# Designing a minibinder for an aminotransferase strand edge

An arginine sits just past the end of an exposed strand on this target, offering both a positive charge and a long, nonpolar stem. The target is an aminotransferase class III-fold pyridoxal phosphate-dependent enzyme from an Actinomycetes bacterium, possibly a single domain of it. All structures and binding outcomes described here are computed rather than measured.

Target sequence: MANLKLMDANDTVGNAAHLGDVLGQRLAPLESHQGVVEVRRLGTMTGIEVSPVDGLERTGFEICQIMKNNGVLTRPLGDVVVLMPPLAMNDTDLNTVVDVCISAIDQVTG

Starting design, a 67-residue minibinder: NSSRYLYVYIGKPEPKSEKAKKKYDELKKKVKEKFGVEMQLEPPEEEYKSDEEYLKDIDDIFDFVNN

Predicted complex (target, then binder):
């Protein structure tokens, strides 16, 4: 039987790598999205820089407001939407966070 | 039930002046009151170029929290 401490460490590392893979797959379409300048990712640390929208002073701020209203609270950092999910987050919650983020970007930039 | 967020990230680097610390503490209190979460301390120097820029960013976060 594997050592319980070793199994916990391996499960945590494996989940972190898995979350990074899910983020990479789910966010890849944003790299060609007309409202997105750049997607920067290092593991689970993610920055999504959005394009300014005519008539909005703070495009990133507006995106974050929609995300807040849908249960994803991340403060605006200029026009960069920041996501740093915890390493133990399950797939269901991560996919919900990403869905909220993509939908908010679509609503503001579309 | 706005206090039950699936994901939370609100942080600022440690304030360097008395004025910035006062504003940081006010924002931290407001964030906890409104969202039930603690503001995170970020690494120093990442965003902190001047006291004026720090305080402006605090005001932007206040706007975000209050809207």
């Amino acid at each position: 039987m594997a050592n319980l401490k070793l199994m916990d460490a391996n499960d945590t590392v494996g989940n972190a790598a898995h979350l990074g893979d899910v983020l990479g797959q789910r966010l890849a379409p944003l790299e060609s999205h007309q409202g997105v300048v750049e997607v920067r990712r290092l593991g689970t640390m993610t920055g999504i820089e959005v394009s300014p929208v005519d008539g909005l002073e703070r495009t990133g701020f507006e995106i974050c407001q929609i995300m807040k209203n849908n249960g994803v609270l991340t403060r605006p950092l200029g026009d960069v939407v920041v996501l740093m999910p915890p390493l133990a987050m399950n797939d269901t919650d991560l996919n919900t966070v990403v869905d909220v983020c993509i939908s908010a970007i679509d609503q503001v930039t579309g | 039930n706005s206090s039950r967020y699936l994901y939370v990230y609100i942080g600022k680097p440690e304030p360097k002046s008395e004025k910035a610390k006062k504003k940081y503490d006010e924002l931290k209190k407001k964030v906890k009151e409104k969202f039930g979460v603690e503001m995170q301390l970020e690494p120093p120097e990442e965003e902190y170029k001047s006291d004026e820029e720090y305080l402006k960013d605090i005001d932007d976060i206040f706007d975000f929290v209050n809207n």

The binder's first strand pairs with the target's backbone from G71 to R75, the arginine in question. Its second helix lies against R75 and the target helix carrying F61 and K68. Each variant is made from the current lead, the best design so far, and compared with it. Edited residues always belong to the binder.

## The second helix

The first variant combines D60N and F64M. D60 forms a salt bridge with target R58, while F64 nestles among target F61, C64, Q65, K68, L73, T74, R75 and P76. The pair is predicted to impair binding. N60 only grazes the target, and M64 gives up target C64, Q65, L73 and T74. Methionine probably fills this hollow less well than a ring, though the lost salt bridge may also count.

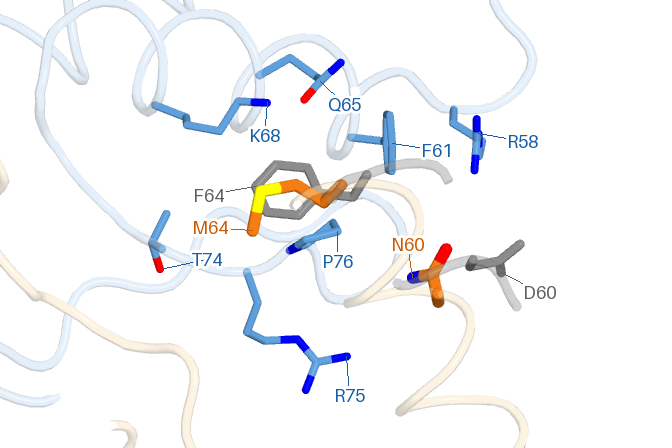
F64M and D60N near target R58, F61, K68 and R75, with old side chains in gray, new ones in orange and target residues in blue. The close-ups each come from a single predicted structure, whose polar contacts are dashed; the text counts only contacts that most of the models share.

F64A, alone, cuts the ring in that hollow back to a methyl group. Predicted binding is much weaker. The variant cannot be placed reliably on the target, which suggests that the surface buried by the ring anchors the complex.

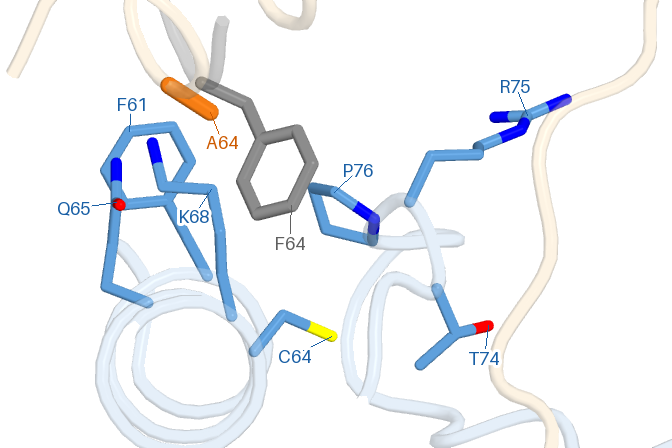
F64A, overlaid on the earlier pose, with target F61, C64, K68 and P76.

F64R puts a long, charged side chain into the same hollow. This variant is predicted to bind far worse, and its position is also uncertain. Size alone seems insufficient, and arginine would bring positive charge close to target K68 and R75.

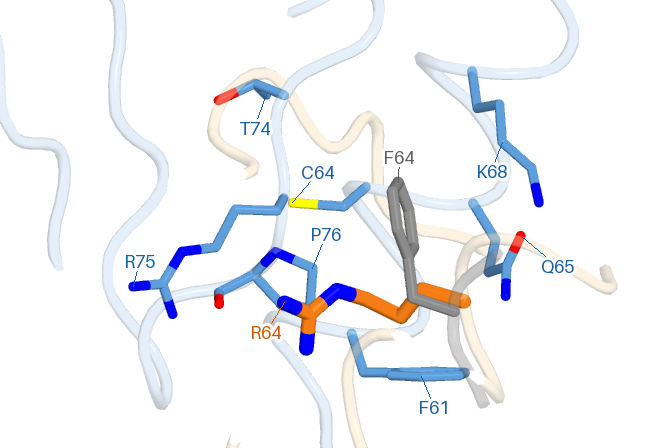
F64R, overlaid on the earlier pose, with target F61, K68 and R75.

D57N and D63L remove acids from this helix. D57 pairs with target R75, while D63 pairs with target R58 and rests against target F61. The modelled interaction gets much weaker. No dependable pose emerges. Losing charge partners for the arginines is a plausible cause, but this variant cannot separate the edits.

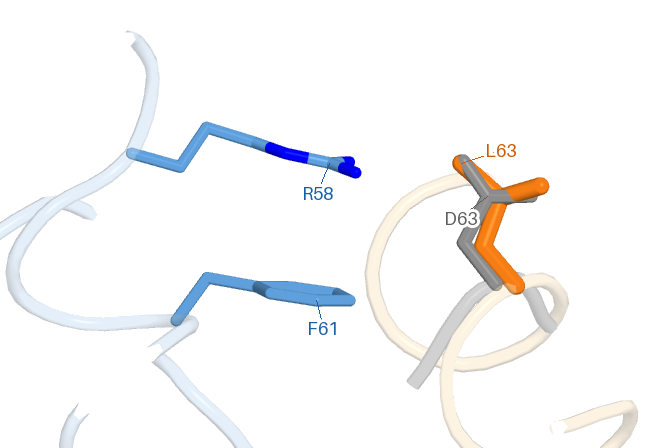
D63L, overlaid on the earlier pose, beside target R58 and F61.

## The first strand and the acid facing R75

L6Q changes a leucine that lies against target D93, T96 and V97 and hydrogen-bonds through its backbone to target G71. Predicted binding is about the same, so the edit is not kept. Q6 retains the backbone bond but loses the side-chain contacts, which apparently contribute little here.

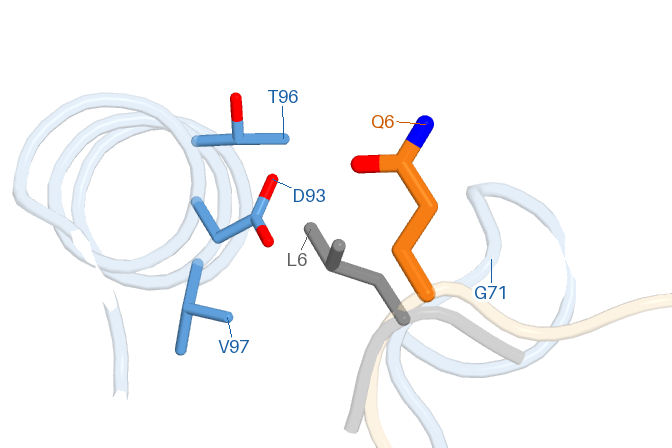
L6Q beside target G71, D93, T96 and V97.

The next variant pairs E42R, at a third-strand position with no lasting target contact, with D57Y, which replaces the acid facing target R75. Together they are expected to hurt binding. The pose is too uncertain to read. The missing salt bridge may be responsible, as may the added positive charge near a basic site.

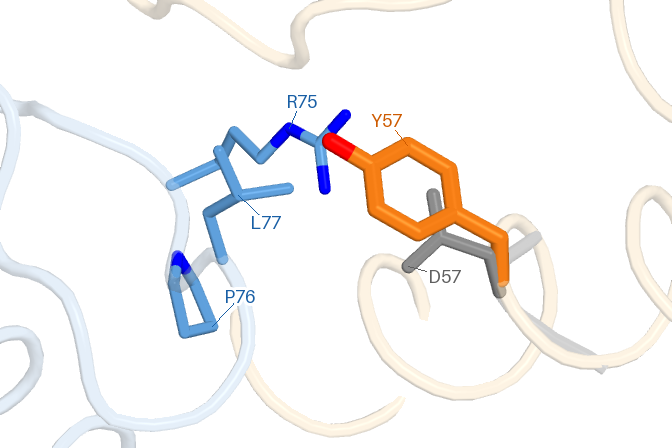
D57Y, overlaid on the earlier pose, with target R75, P76 and L77.

Y9F comes with E47Q. Y9 makes backbone hydrogen bonds with target L73 and R75 and leans on target V82 and M84, whereas E47 sits in a loop clear of the target. Predicted binding is far weaker. No reliable placement is found, and the original contacts do not explain why such small chemical changes cost so much.

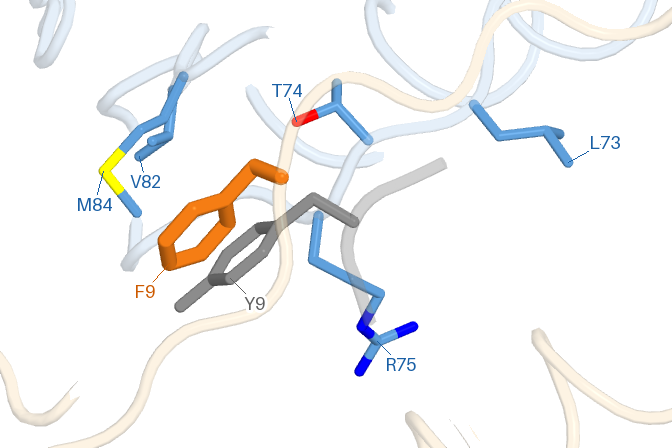
Y9F among target L73, R75, V82 and M84.

## The N-terminus and the strand pairing

S2P and E45K alter loop residues, neither of which holds a steady contact with the target. The pair is predicted to improve binding greatly, and this variant becomes the current lead. P2 settles against target N69, N70 and G71, and binder K45 reaches target M45. Binder R4 gains a salt bridge with target D93. The strand pairing also rearranges: binder V8 now hydrogen-bonds to the backbone of target L73, while binder Y7 loses its bonds to target L73 and M84. Proline may stiffen the N-terminus in a useful shape, but neither edit is tested alone.

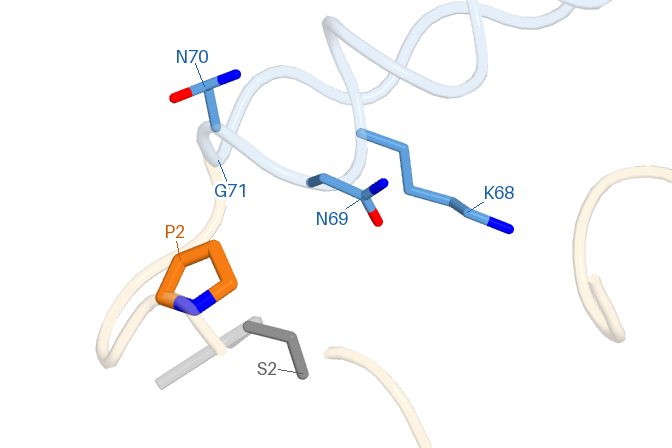
S2P beside target K68, N69, N70 and G71, with the old binder overlaid on the new pose.

Y7R replaces a tyrosine that now only brushes target L73, P86 and M89. The modelled interaction gets stronger, and the edit is carried forward. R7 itself makes little contact, but binder V8 gains a backbone hydrogen bond with target M84 and touches target V72, while binder Y9 reaches target T74. A few other contacts fade. The benefit is probably indirect, through a better-seated strand.

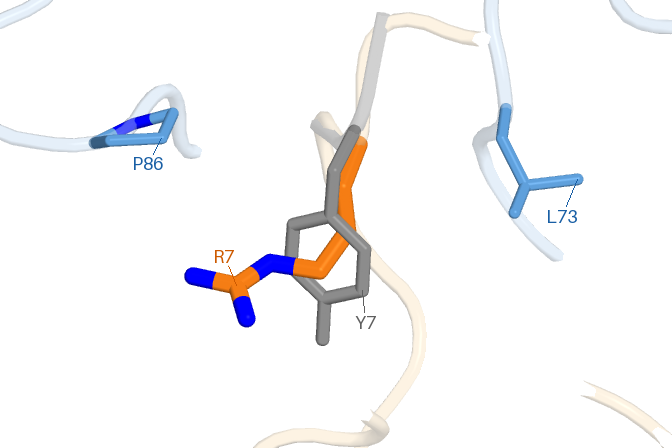
Y7R near target L73 and P86.

L6F and D57E both lengthen a side chain. L6 still lies against target D93, T96 and V97, and D57 still pairs with target R75. This variant is predicted to bind worse. F6 keeps the leucine's contacts and adds target M89, but E57 loses the salt bridge. The acid is the likelier cause, suggesting that reach matters as well as charge.

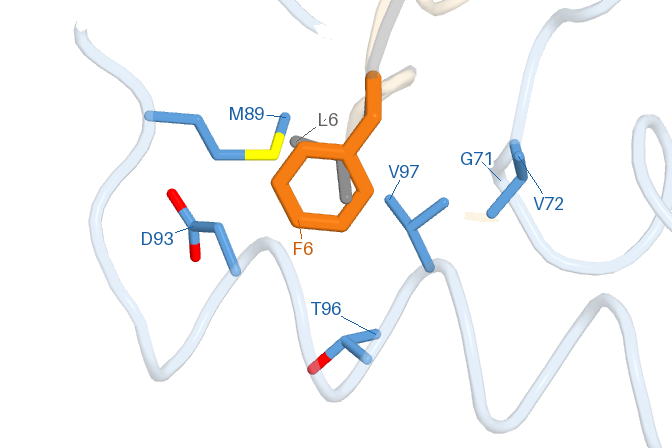
L6F among target M89, D93, T96 and V97.

## The flanks of the site

D63A removes the acid that pairs with target R58 and touches target F61. Predicted binding is essentially unchanged, and the current lead stays. A63 only skims target F61, while binder N67 gains contact with target F61 and Q65. This salt bridge looks dispensable or easily compensated, which points tentatively to D57N, or to the leucine itself, in the earlier D57N and D63L variant.

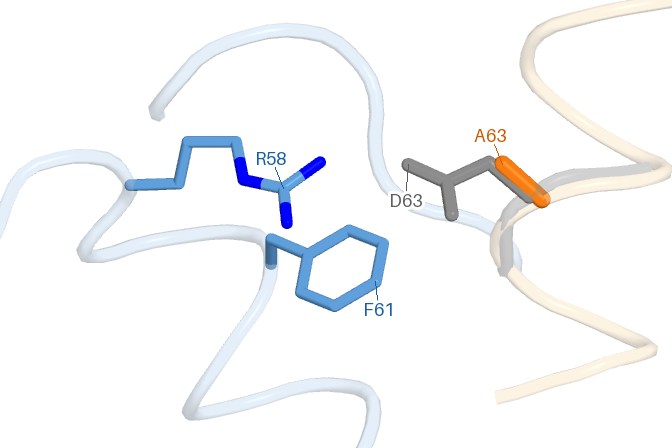
D63A beside target R58 and F61.

R4K and Y5K change the loop before the first strand, where R4 pairs with target D93 and Y5 rests on target K68 and G71. They are expected to hurt binding badly. The complex has no trustworthy pose. K5 would replace a ring with a like charge beside target K68, and K4 may be a poorer partner for target D93.

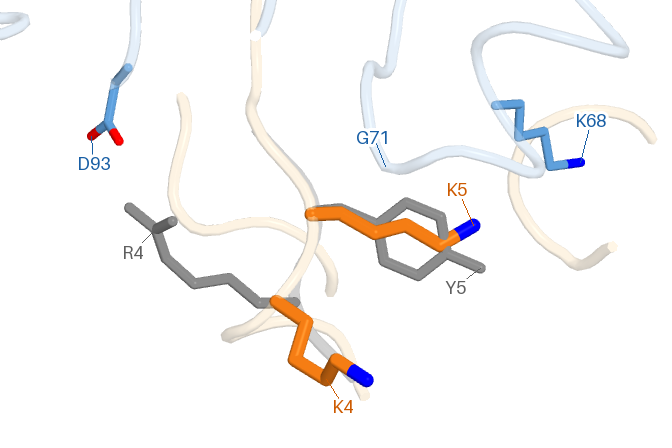
Y5K and R4K near target K68, G71 and D93.

## Both ends of the strand and the first helix

L6K and Y9D put charges into the paired strand. L6 touches target D93, T96 and V97, and Y9 lies across target T74, R75, V82 and M84. Predicted binding is much weaker. K6 forms a salt bridge with target D93, and D9 forms one with target R75, yet the binder shifts. Position 9 loses its backbone bonds and its contact with target V82 and M84, and binder P2 leaves the target. The new ion pairs apparently cannot repay the lost pairing and nonpolar contact.

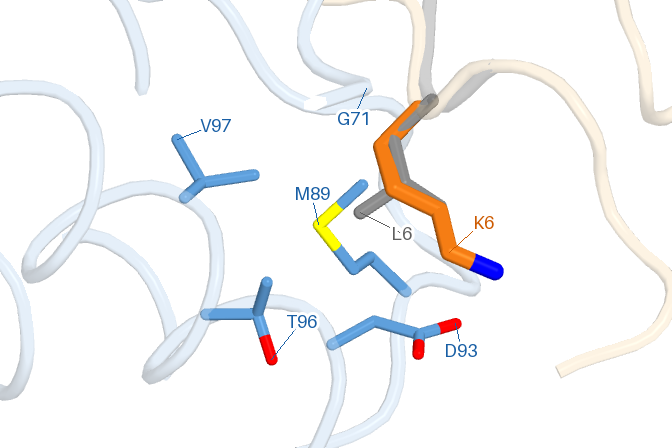
L6K among target G71, D93, T96 and V97.

R4K returns, this time with F35I. R4 is the partner of target D93, and F35, on the first helix, covers target K68 and L73. The variant is predicted to bind far worse. K4 makes no salt bridge, I35 retains only target L73, and binder P2 again comes away. Arginine's longer reach and forked tip may be needed to hold the N-terminus down, though the lost ring could also matter.

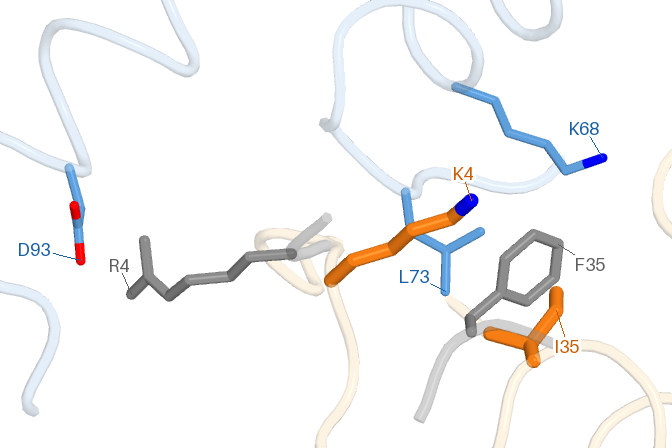
F35I and R4K with target K68, L73 and D93.

Y9F is now combined with I61A. Y9 spans target T74, R75, V82 and M84, and binder I61 presses against target R75. The modelled interaction gets much weaker. F9 keeps the tyrosine's contacts, but A61 scarcely reaches the arginine, and binder P2 loses target N69 and N70. Reduced cover over target R75 is one explanation. However, both variants containing Y9F fare poorly, so the hydroxyl may matter in a way the contacts do not show.

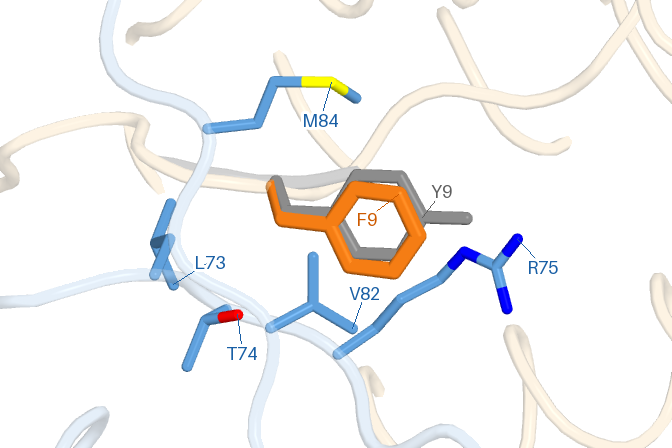
Y9F beside target T74, R75, V82 and M84.

L6Y and Y9H place polar rings at the strand positions facing target D93, T96 and V97 and target T74, R75, V82 and M84, respectively. Predicted binding stays about level, and neither edit is kept. Y6 adds a hydrogen bond to target D93, and H9 preserves the tyrosine's contacts. Both rings seem compatible with the strand pairing, although opposing effects could cancel.

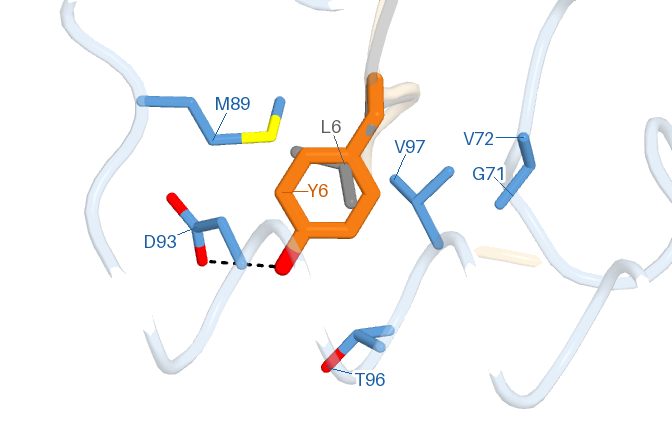
L6Y among target M89, D93, T96 and V97.

## The third strand and the neighbouring contacts

R4P removes the partner of target D93, and Q40E adds charge to a third-strand residue in glancing contact with target M84. The pair is predicted to impair binding severely. P4 makes no salt bridge, E40 stays clear of the target, and binder P2 detaches. The resemblance to the R4K and F35I variant supports a role for R4 in securing the N-terminus, without excluding harm from Q40E.

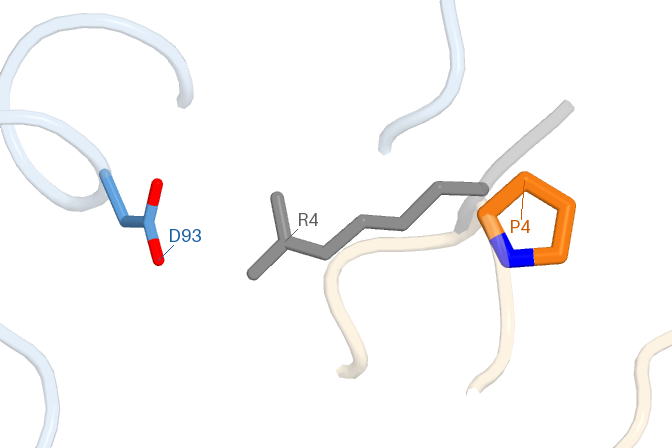
R4P near target D93.

N1S and E42F change residues at the N-terminus and on the third strand, neither in regular contact with the target. Predicted binding is stronger, and this variant becomes the current lead. S1 remains free, but F42 meets target M84, and binder V37 gains contact with target L73. An aromatic ring suits methionine's nonpolar side chain, so E42F is the likelier contributor, though it is not isolated.

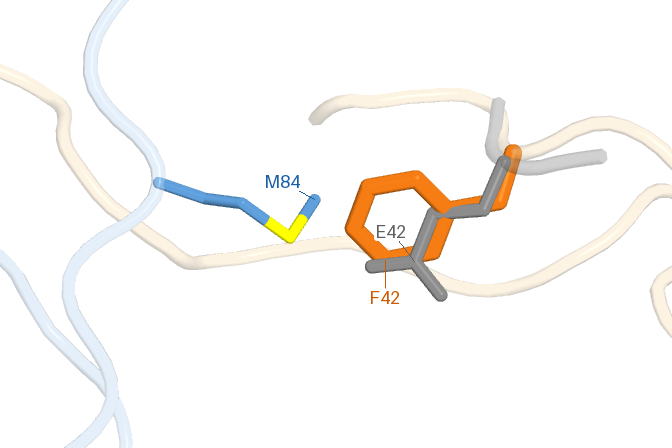
E42F beside target M84.

F35W enlarges the ring covering target K68 and L73, and Q40E again adds an acid near target M84. These edits are expected to hurt binding greatly. No convincing pose results. Tryptophan may be too bulky, or glutamate may suit the nonpolar surface poorly, since both variants carrying Q40E do much worse.

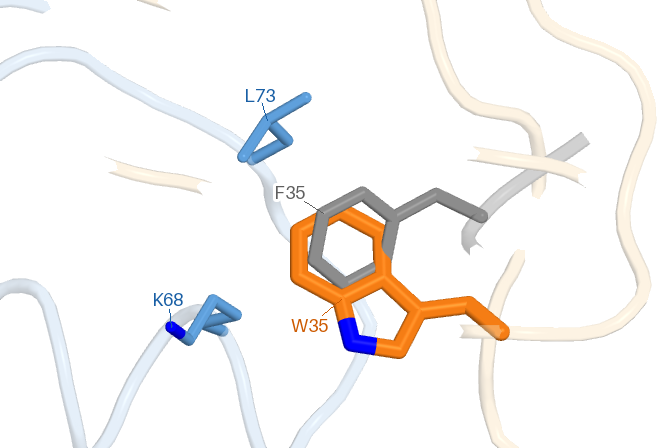
F35W with target K68 and L73.

## What this target wants

The best design carries N1S, S2P, Y7R, E42F and E45K. It is predicted to bind far better than the starting design, and its interface is modelled with confidence.

Final design: SPSRYLRVYIGKPEPKSEKAKKKYDELKKKVKEKFGVEMQLFPPKEEYKSDEEYLKDIDDIFDFVNN

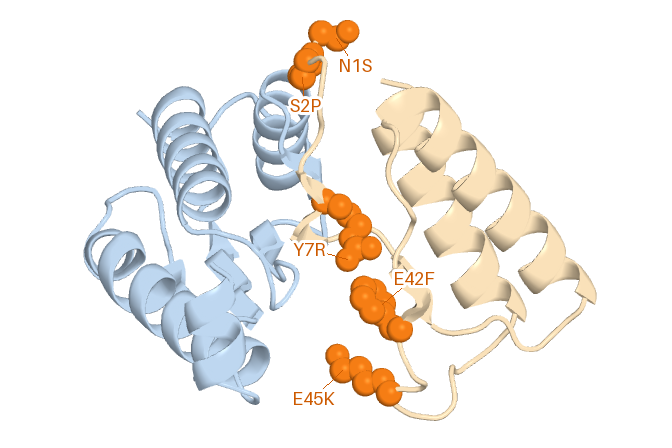
The whole final complex, with the target in pale blue, the binder in pale orange and the side chains that differ from the start as orange spheres.

The predictions favor a binder strand whose residues 6, 8 and 9 pair with the backbone of target G71, L73, R75 and M84. Position 6 tolerates varied uncharged side chains, position 7 does better with arginine than tyrosine, and position 9 appears to suit tyrosine or histidine. The clearest side-chain requirement is binder F64, in the hollow between target F61, K68 and P76, where alanine and arginine are both strongly disfavored.

The remaining preferences rest on paired edits and are less certain. Around target R75, the predictions favor aspartate at binder position 57 and a substantial nonpolar residue at 61. At the N-terminus, they favor P2 against target N69 to G71, with R4 reaching target D93. Binder Y5 and F35 cover target K68 and L73, and F42 adds contact with target M84. The salt bridge from binder D63 appears optional.

The predictions argue against shrinking or enlarging F35, replacing R4 or D57, and placing an acid at position 40. They also disfavor adding salt bridges at the expense of backbone pairing and nonpolar contact.